Target, a DUF2783 domain-containing protein: MAQLTHAEQIEQSYNLAMMALADYLTHERDAAATVERLIRILDRDALRDAITEVLVDSCVHPRPAADTPIA

Starting minibinder, 77 residues: MSERERARAQLEGIERLRELLRALREGRISRREGLKRMMEIVKENLKIASPEDRERARRMLRRLERALRKLEAREAA

In silico complex, binder last:
Amino acid sequence: MAQLTHAEQIEQSYNLAMMALADYLTHERDAAATVERLIRILDRDALRDAITEVLVDSCVHPRPAADTPIA
Amino acid sequence: MSERERARAQLEGIERLRELLRALREGRISRREGLKRMMEIVKENLKIASPEDRERARRMLRRLERALRKLEAREAA
């Protein structure tokens, strides 16, 4: 089975989270089940890695502390 | 739109979904407000979604609109 790229993992998680919250708001799923499902979607180690890699693109320069003021 | 730009926009969308869920769980907004805010999020997703995902997002938007209309009709009656 092919592995999802980081961008694909973010997209999948976003789509699943939107679907879960829409189901809750339209009364198609229980609130507690919705929260558990959203936590599992959003707290995956793979998604965490994908978020880190996408965000790190803005800090890809070596030695950012030497060339950039502290944020 | 590049793949990275779409991913960043989707991360922002995820954060909006987290905030919306938190507000609903904490009772800070009503289901009516939740439906309106969710519709805004889905509309923003339509601007960045791939063609395949757009059709799904439009169906989701229609589901949310119907739920909101039903809620507003009950409250007006």
């Amino acid at each position: 089975m092919a592995q999802l790229t980081h961008a694909e993992q973010i997209e999948q998680s976003y789509n699943l989270a939107m679907m879960a919250l829409a189901d809750y708001l339209t009364h198609e799923r229980d609130a507690a089940a919705t929260v558990e499902r959203l936590i599992r979607i959003l707290d995956r180690d793979a998604l965490r890695d994908a978020i880190t890699e996408v965000l790190v693109d803005s800090c890809v320069h070596p030695r950012p502390a030497a060339d950039t003021p502290i944020a | 739109m590049s793949e990275r730009e779409r991913a960043r926009a989707q991360l922002e969308g995820i954060e909006r979904l987290r905030e919306l869920l938190r507000a609903l769980r904490e009772g800070r907004i009503s289901r009516r407000e939740g439906l309106k805010r969710m519709m805004e999020i889905v509309k923003e997703n339509l601007k960045i979604a791939s063609p395949e995902d757009r059709e799904r997002a439009r169906r989701m938007l229609r589901r949310l609109e119907r739920a909101l209309r039903k809620l507003e009709a009950r409250e007006a009656a």

The site is mostly helical. The binder's three helices cover a hydrophobic stretch that includes target Y14, M18, L21 and L25, with the acidic target residues E11, D23 and D57 around it. Every structure and outcome here comes from computation, not from an assay. Each variant is compared with the template, the best design so far.

Problem: Binder Q10 hydrogen-bonds to target E11 and rests against E11 and Y14, while binder I41 grazes target Y14. Evaluate the effect of Q10L/I41M on affinity.

Solution: Predicted affinity decreases. L10 adds contact with target I10 but cannot form the hydrogen bond, and M41 remains peripheral. The lost polar bond may outweigh the added packing.

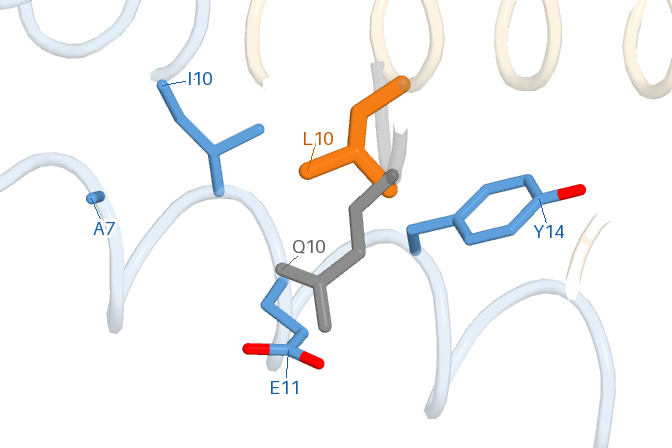
Q10L beside target A7, I10, E11 and Y14, with the old side chain gray, the new one orange and target residues blue. Dashes in these pictures mark polar contacts in a single prediction; some don't hold up in repeat predictions, and the text doesn't count them.

Problem: Binder R6 brushes target E11, and binder R8 brushes target V54 and S58. Is R6D/R8E expected to keep, gain or lose binding?

Solution: It is expected to lose some binding. Neither new residue makes lasting contact, and binder A7 and N45 lose their packing against target A7 and Y14, respectively. Negative charge probably suits the neighborhood of target E11 and D57 poorly.

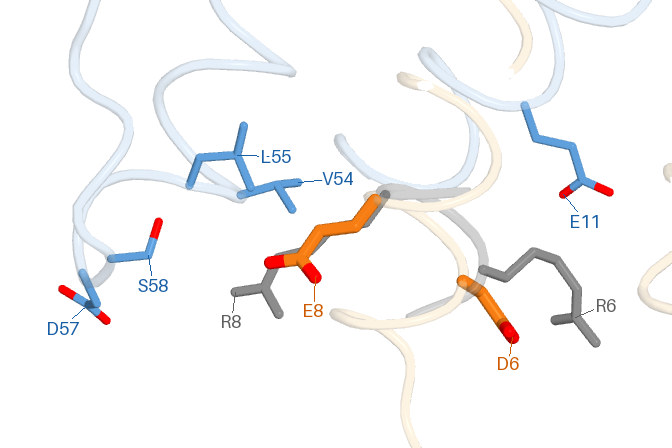
R8E and R6D near target E11, V54, L55, D57 and S58.

Problem: Binder G13 scarcely meets target Y14, while binder M60 lies across target M18, M19 and A22. Good or bad for binding: G13D/M60G?

Solution: Very bad, by prediction, and no reliable bound arrangement emerges. Glycine removes a hydrophobic side chain and may weaken helix 3, while aspartate may crowd target Y14. Either could be responsible.

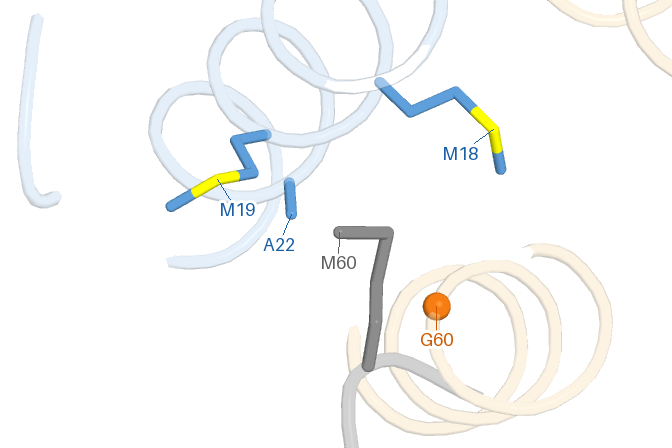
M60G with target M18, M19 and A22.

Problem: Binder G13 skims target Y14, and binder R63 forms a salt bridge with target D23 and a hydrogen bond to T26. G13I/R63Y: keep or toss?

Solution: Toss; predicted binding worsens sharply, and the binder cannot be placed with confidence. Tyrosine cannot form the salt bridge, and isoleucine may be too bulky for glycine's spot.

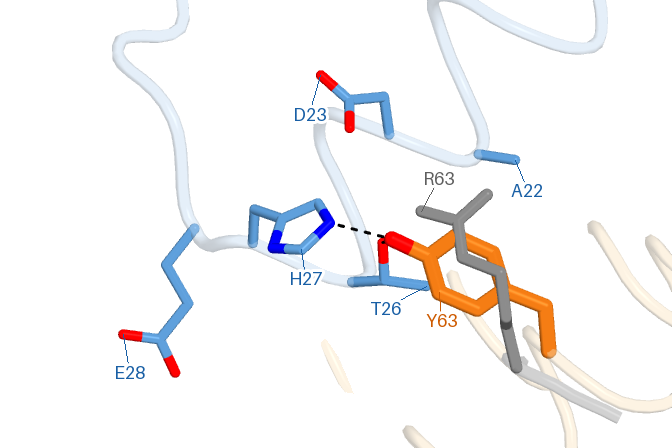
R63Y with target A22, D23, T26, H27 and E28.

Problem: Binder R4 forms a salt bridge with target D57, and binder L64 sits against target A22. With R4L/L64Y, is binding tightened or loosened?

Solution: Greatly loosened, the prediction suggests, with the binder's position uncertain. Losing a charge pair and pressing a large ring against a small alanine are both plausible causes.

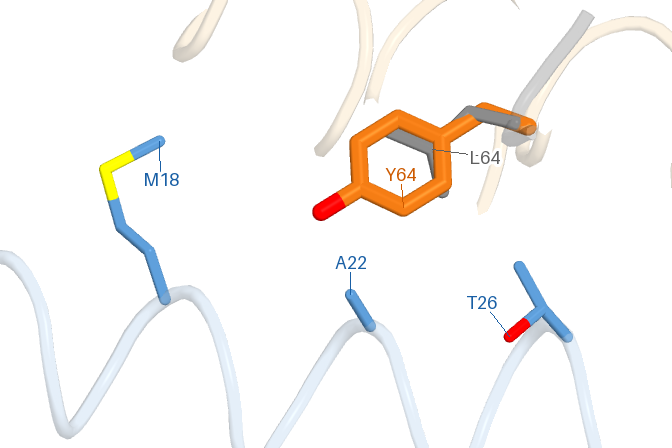
L64Y near target M18, A22 and T26.

Problem: Binder L11 nestles among target I10, I51 and V54, and binder R63 bonds with target D23 and T26. Evaluate the effect of L11I/R63Q on affinity.

Solution: Predicted affinity increases greatly, and this variant becomes the template. I11 keeps leucine's partners and adds target L55. Q63 only grazes target T26, and binder L24 loses contact with target Y24. Isoleucine's branching may fit the hydrophobic patch better, though neither mutation is tested alone.

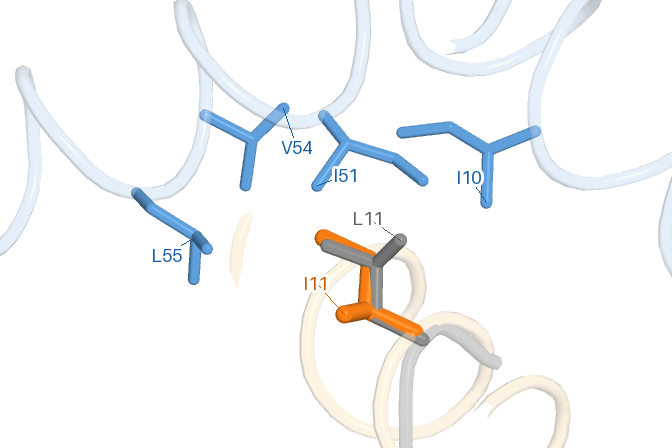
L11I among target I10, I51, V54 and L55.

Problem: Binder I11 touches target I10, I51, V54 and L55, and binder M60 touches target M18, M19 and A22. Should I11L/M60L keep, gain or lose binding?

Solution: It is predicted to lose some binding. L11 gives up target V54 and L55, and L60 gives up target M19. New helix 1 packing against target L21 and Y24 apparently fails to compensate.

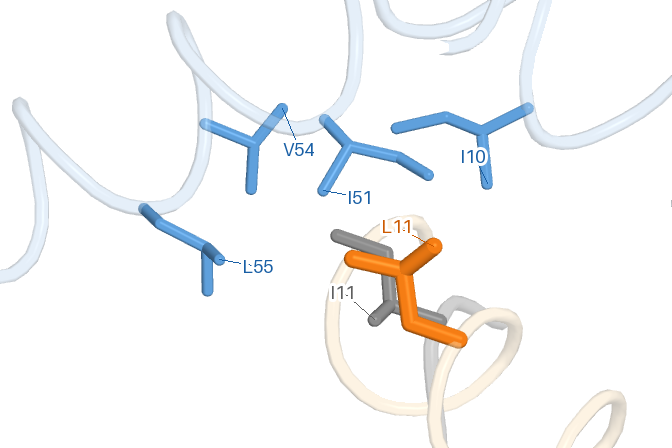
I11L among target I10, I51, V54 and L55.

Problem: In the template, binder Q10 leans on target E11 and Y14, and binder I14 on target Y14. Good or bad for binding: Q10N/I14L?

Solution: Bad, as modelled. L14 adds target L47, but N10 retains only target Y14, which binder N45 no longer packs against. Asparagine is probably too short to reach target E11.

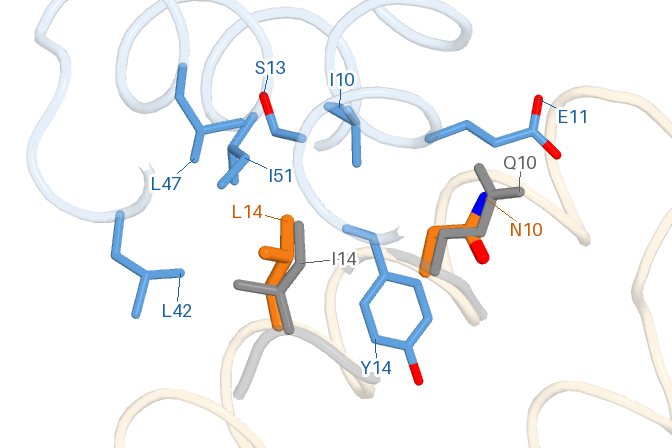
I14L and Q10N with target I10, E11, S13, Y14, L42, L47 and I51.

Problem: Binder I11 covers target I10, I51, V54 and L55, while binder G13 hardly reaches target Y14. I11L/G13A: keep or toss?

Solution: Toss; computed binding worsens greatly. L11 again loses target V54 and L55. A13 now presses against target Y14 while binder L17 leaves that ring, and binder R31 loses a salt bridge to target E28. Despite added packing elsewhere, even a methyl group at position 13 may disturb the fit.

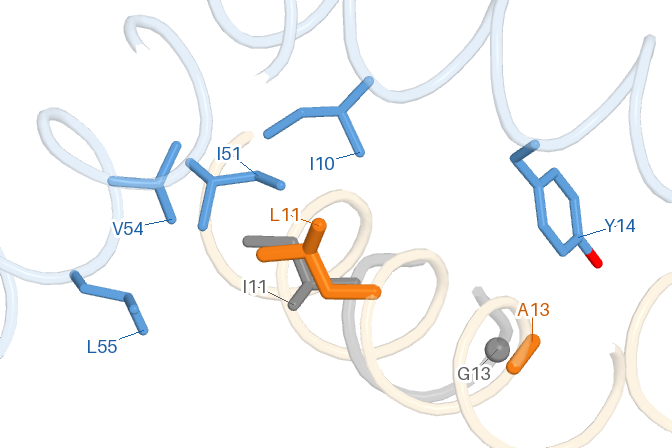
I11L and G13A with target I10, Y14, I51, V54 and L55.

Problem: Binder L21 contacts target V35 and L38, and binder L64 contacts target A22 and T26. Does L21R/L64H tighten or loosen binding?

Solution: It loosens predicted binding severely, leaving no dependable picture of the contacts. Both mutations put polar groups against largely nonpolar surface, where arginine's charge could be especially hard to bury.

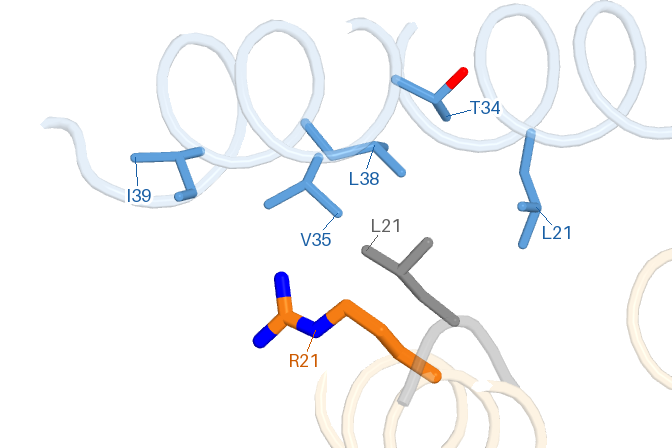
L21R laid onto the template's pose, with target L21, T34, V35, L38 and I39.

Problem: Binder N45 rests on target Y14 and M18, and binder L64 on target A22 and T26. Evaluate the effect of N45F/L64R on affinity.

Solution: Predicted affinity falls steeply, and the bound geometry is uncertain. The ring may crowd its neighbors, or arginine may be a poor substitute for leucine's compact hydrophobic packing.

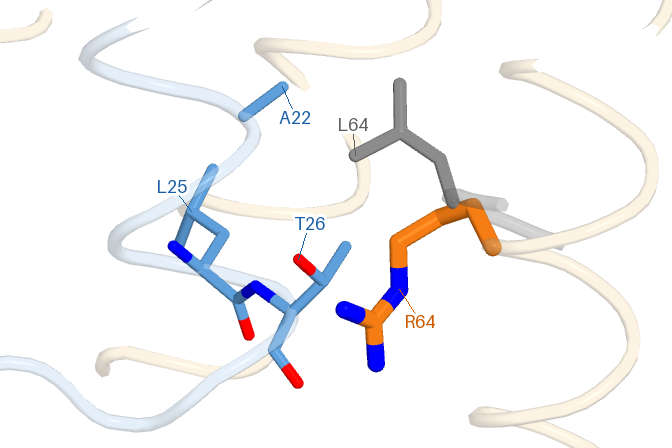
L64R laid onto the template's pose, with target A22, L25 and T26.

Problem: Target Y14 and M18 are touched lightly by binder I41 and more fully by binder N45. Is I41Y/N45Y likely to keep, gain or lose binding?

Solution: It is expected to lose some binding. Y45 keeps both partners and adds a hydrogen bond to target N15. Y41 grazes target M18, which binder V42 now also contacts. These contacts do not explain the decline.

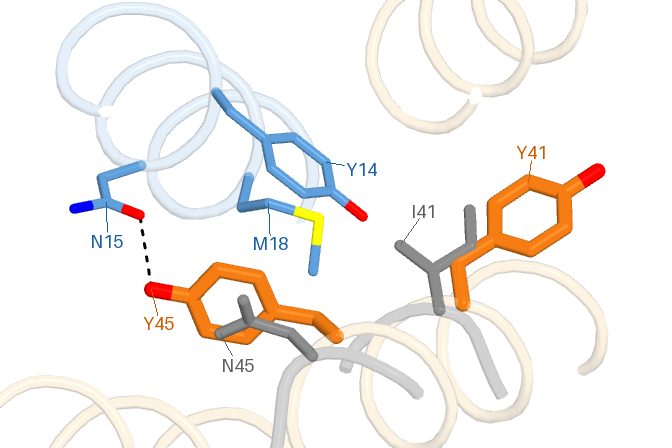
N45Y and I41Y beside target Y14, N15 and M18.

Problem: Binder I14 meets target Y14, and binder M38 spans target M18, L21 and L25. Good or bad for binding: I14W/M38F?

Solution: Very bad, according to the prediction, which yields no trustworthy placement. Large, rigid rings probably overfill the middle of the interface, although their separate effects are unknown.

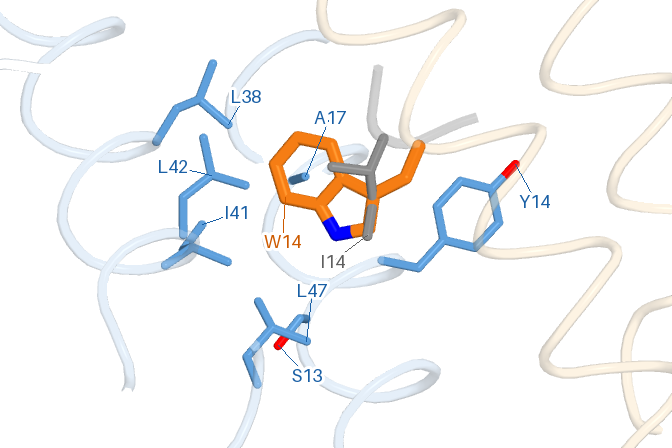
I14W with target S13, Y14, A17, L38, I41, L42 and L47.

Problem: Binder R4 pairs with target D57, and binder M60 covers target M18, M19 and A22. R4M/M60F: keep or toss?

Solution: Toss; modelled binding is far worse. M4 touches target V54 and D57 without a salt bridge, and F60 holds only target M19. Both the lost charge pair and the narrower packing may contribute.

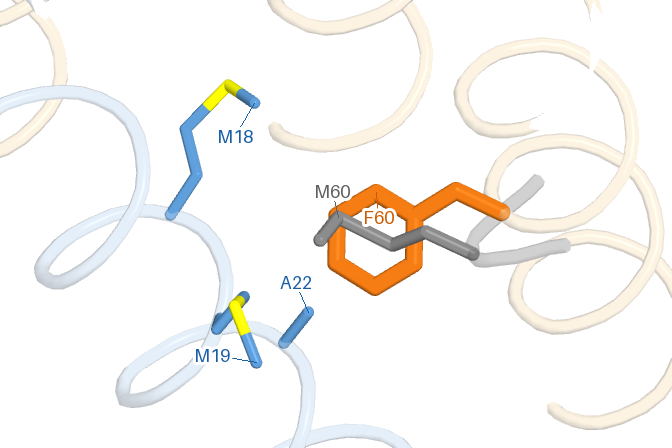
M60F beside target M18, M19 and A22.

Problem: Binder L21 lies against target V35 and L38, and binder Q63 just reaches target T26. With L21H/Q63R, is binding tightened or loosened?

Solution: Tightened, by prediction, and this variant becomes the template. H21 keeps both partners and adds target L21. R63 recovers its salt bridge to target D23 and hydrogen bond to T26. Binder R31 gains a hydrogen bond to target H27, while it and binder R74 lose salt bridges to target E28. The restored arginine plausibly helps, and histidine's compact, largely uncharged ring may fit where R21 would not, but their contributions cannot be separated.

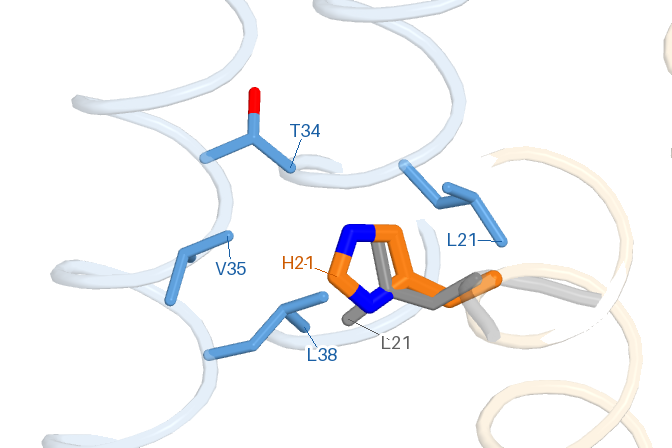
L21H with target L21, T34, V35 and L38.

Problem: Binder R31 hydrogen-bonds to target H27 and the backbone of target L25, and binder M60 contacts target M18, M19 and A22. Evaluate the effect of R31Q/M60I on affinity.

Solution: Predicted affinity decreases greatly, and the binder shifts on the target. Q31 only brushes target A31 and A32, I60 retains just target M18, and binder R4 loses its salt bridge to target D57. The shorter side chains probably fail to anchor the earlier position.

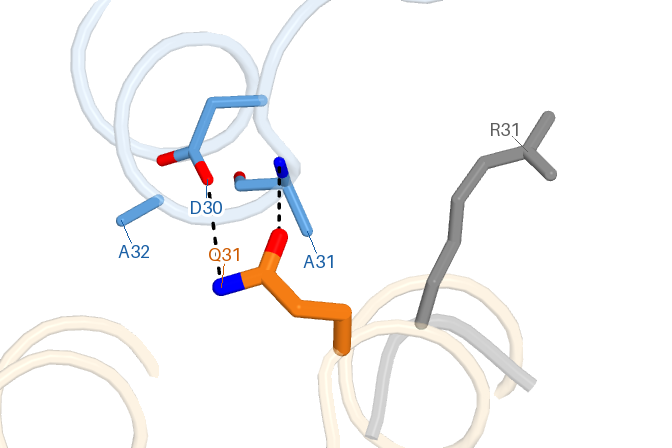
R31Q near target D30, A31 and A32, with the old binder laid onto the new pose.

The best design carries L11I/L21H, with R63 restored, and is predicted to bind far better than the start: MSERERARAQIEGIERLRELHRALREGRISRREGLKRMMEIVKENLKIASPEDRERARRMLRRLERALRKLEAREAA

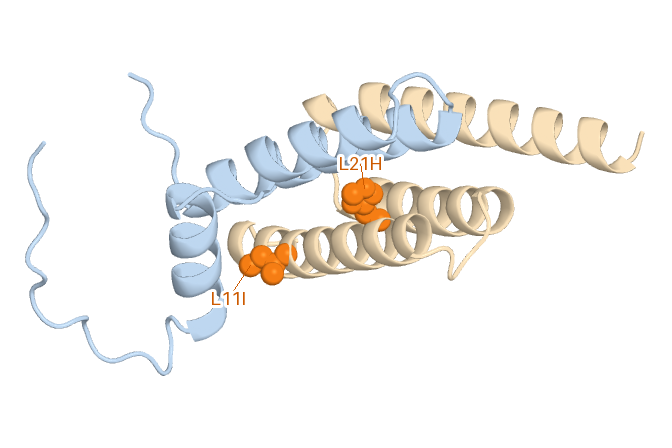
The whole final complex, with the target pale blue, the binder pale orange and side chains that differ from the start as orange spheres.

The predictions favor a closely fitted hydrophobic center with polar anchors around it, although paired mutations make each preference an inference. On the binder, they favor branched I11 against target I10, I51, V54 and L55, and flexible M60 across target M18, M19 and A22. Moderately sized nonpolar residues at binder positions 14, 17, 38 and 64 complete the center, and position 21 accommodates leucine or histidine. Around it, they favor binder Q10 reaching target E11, and arginines at binder positions 4, 31 and 63 engaging target D57, L25/H27 and D23/T26, respectively.

They disfavor acidic residues at binder positions 6 and 8, added bulk at G13, arginine at 21, large aromatic rings at 14, 38, 41 and 45, and replacement of M60 or L64.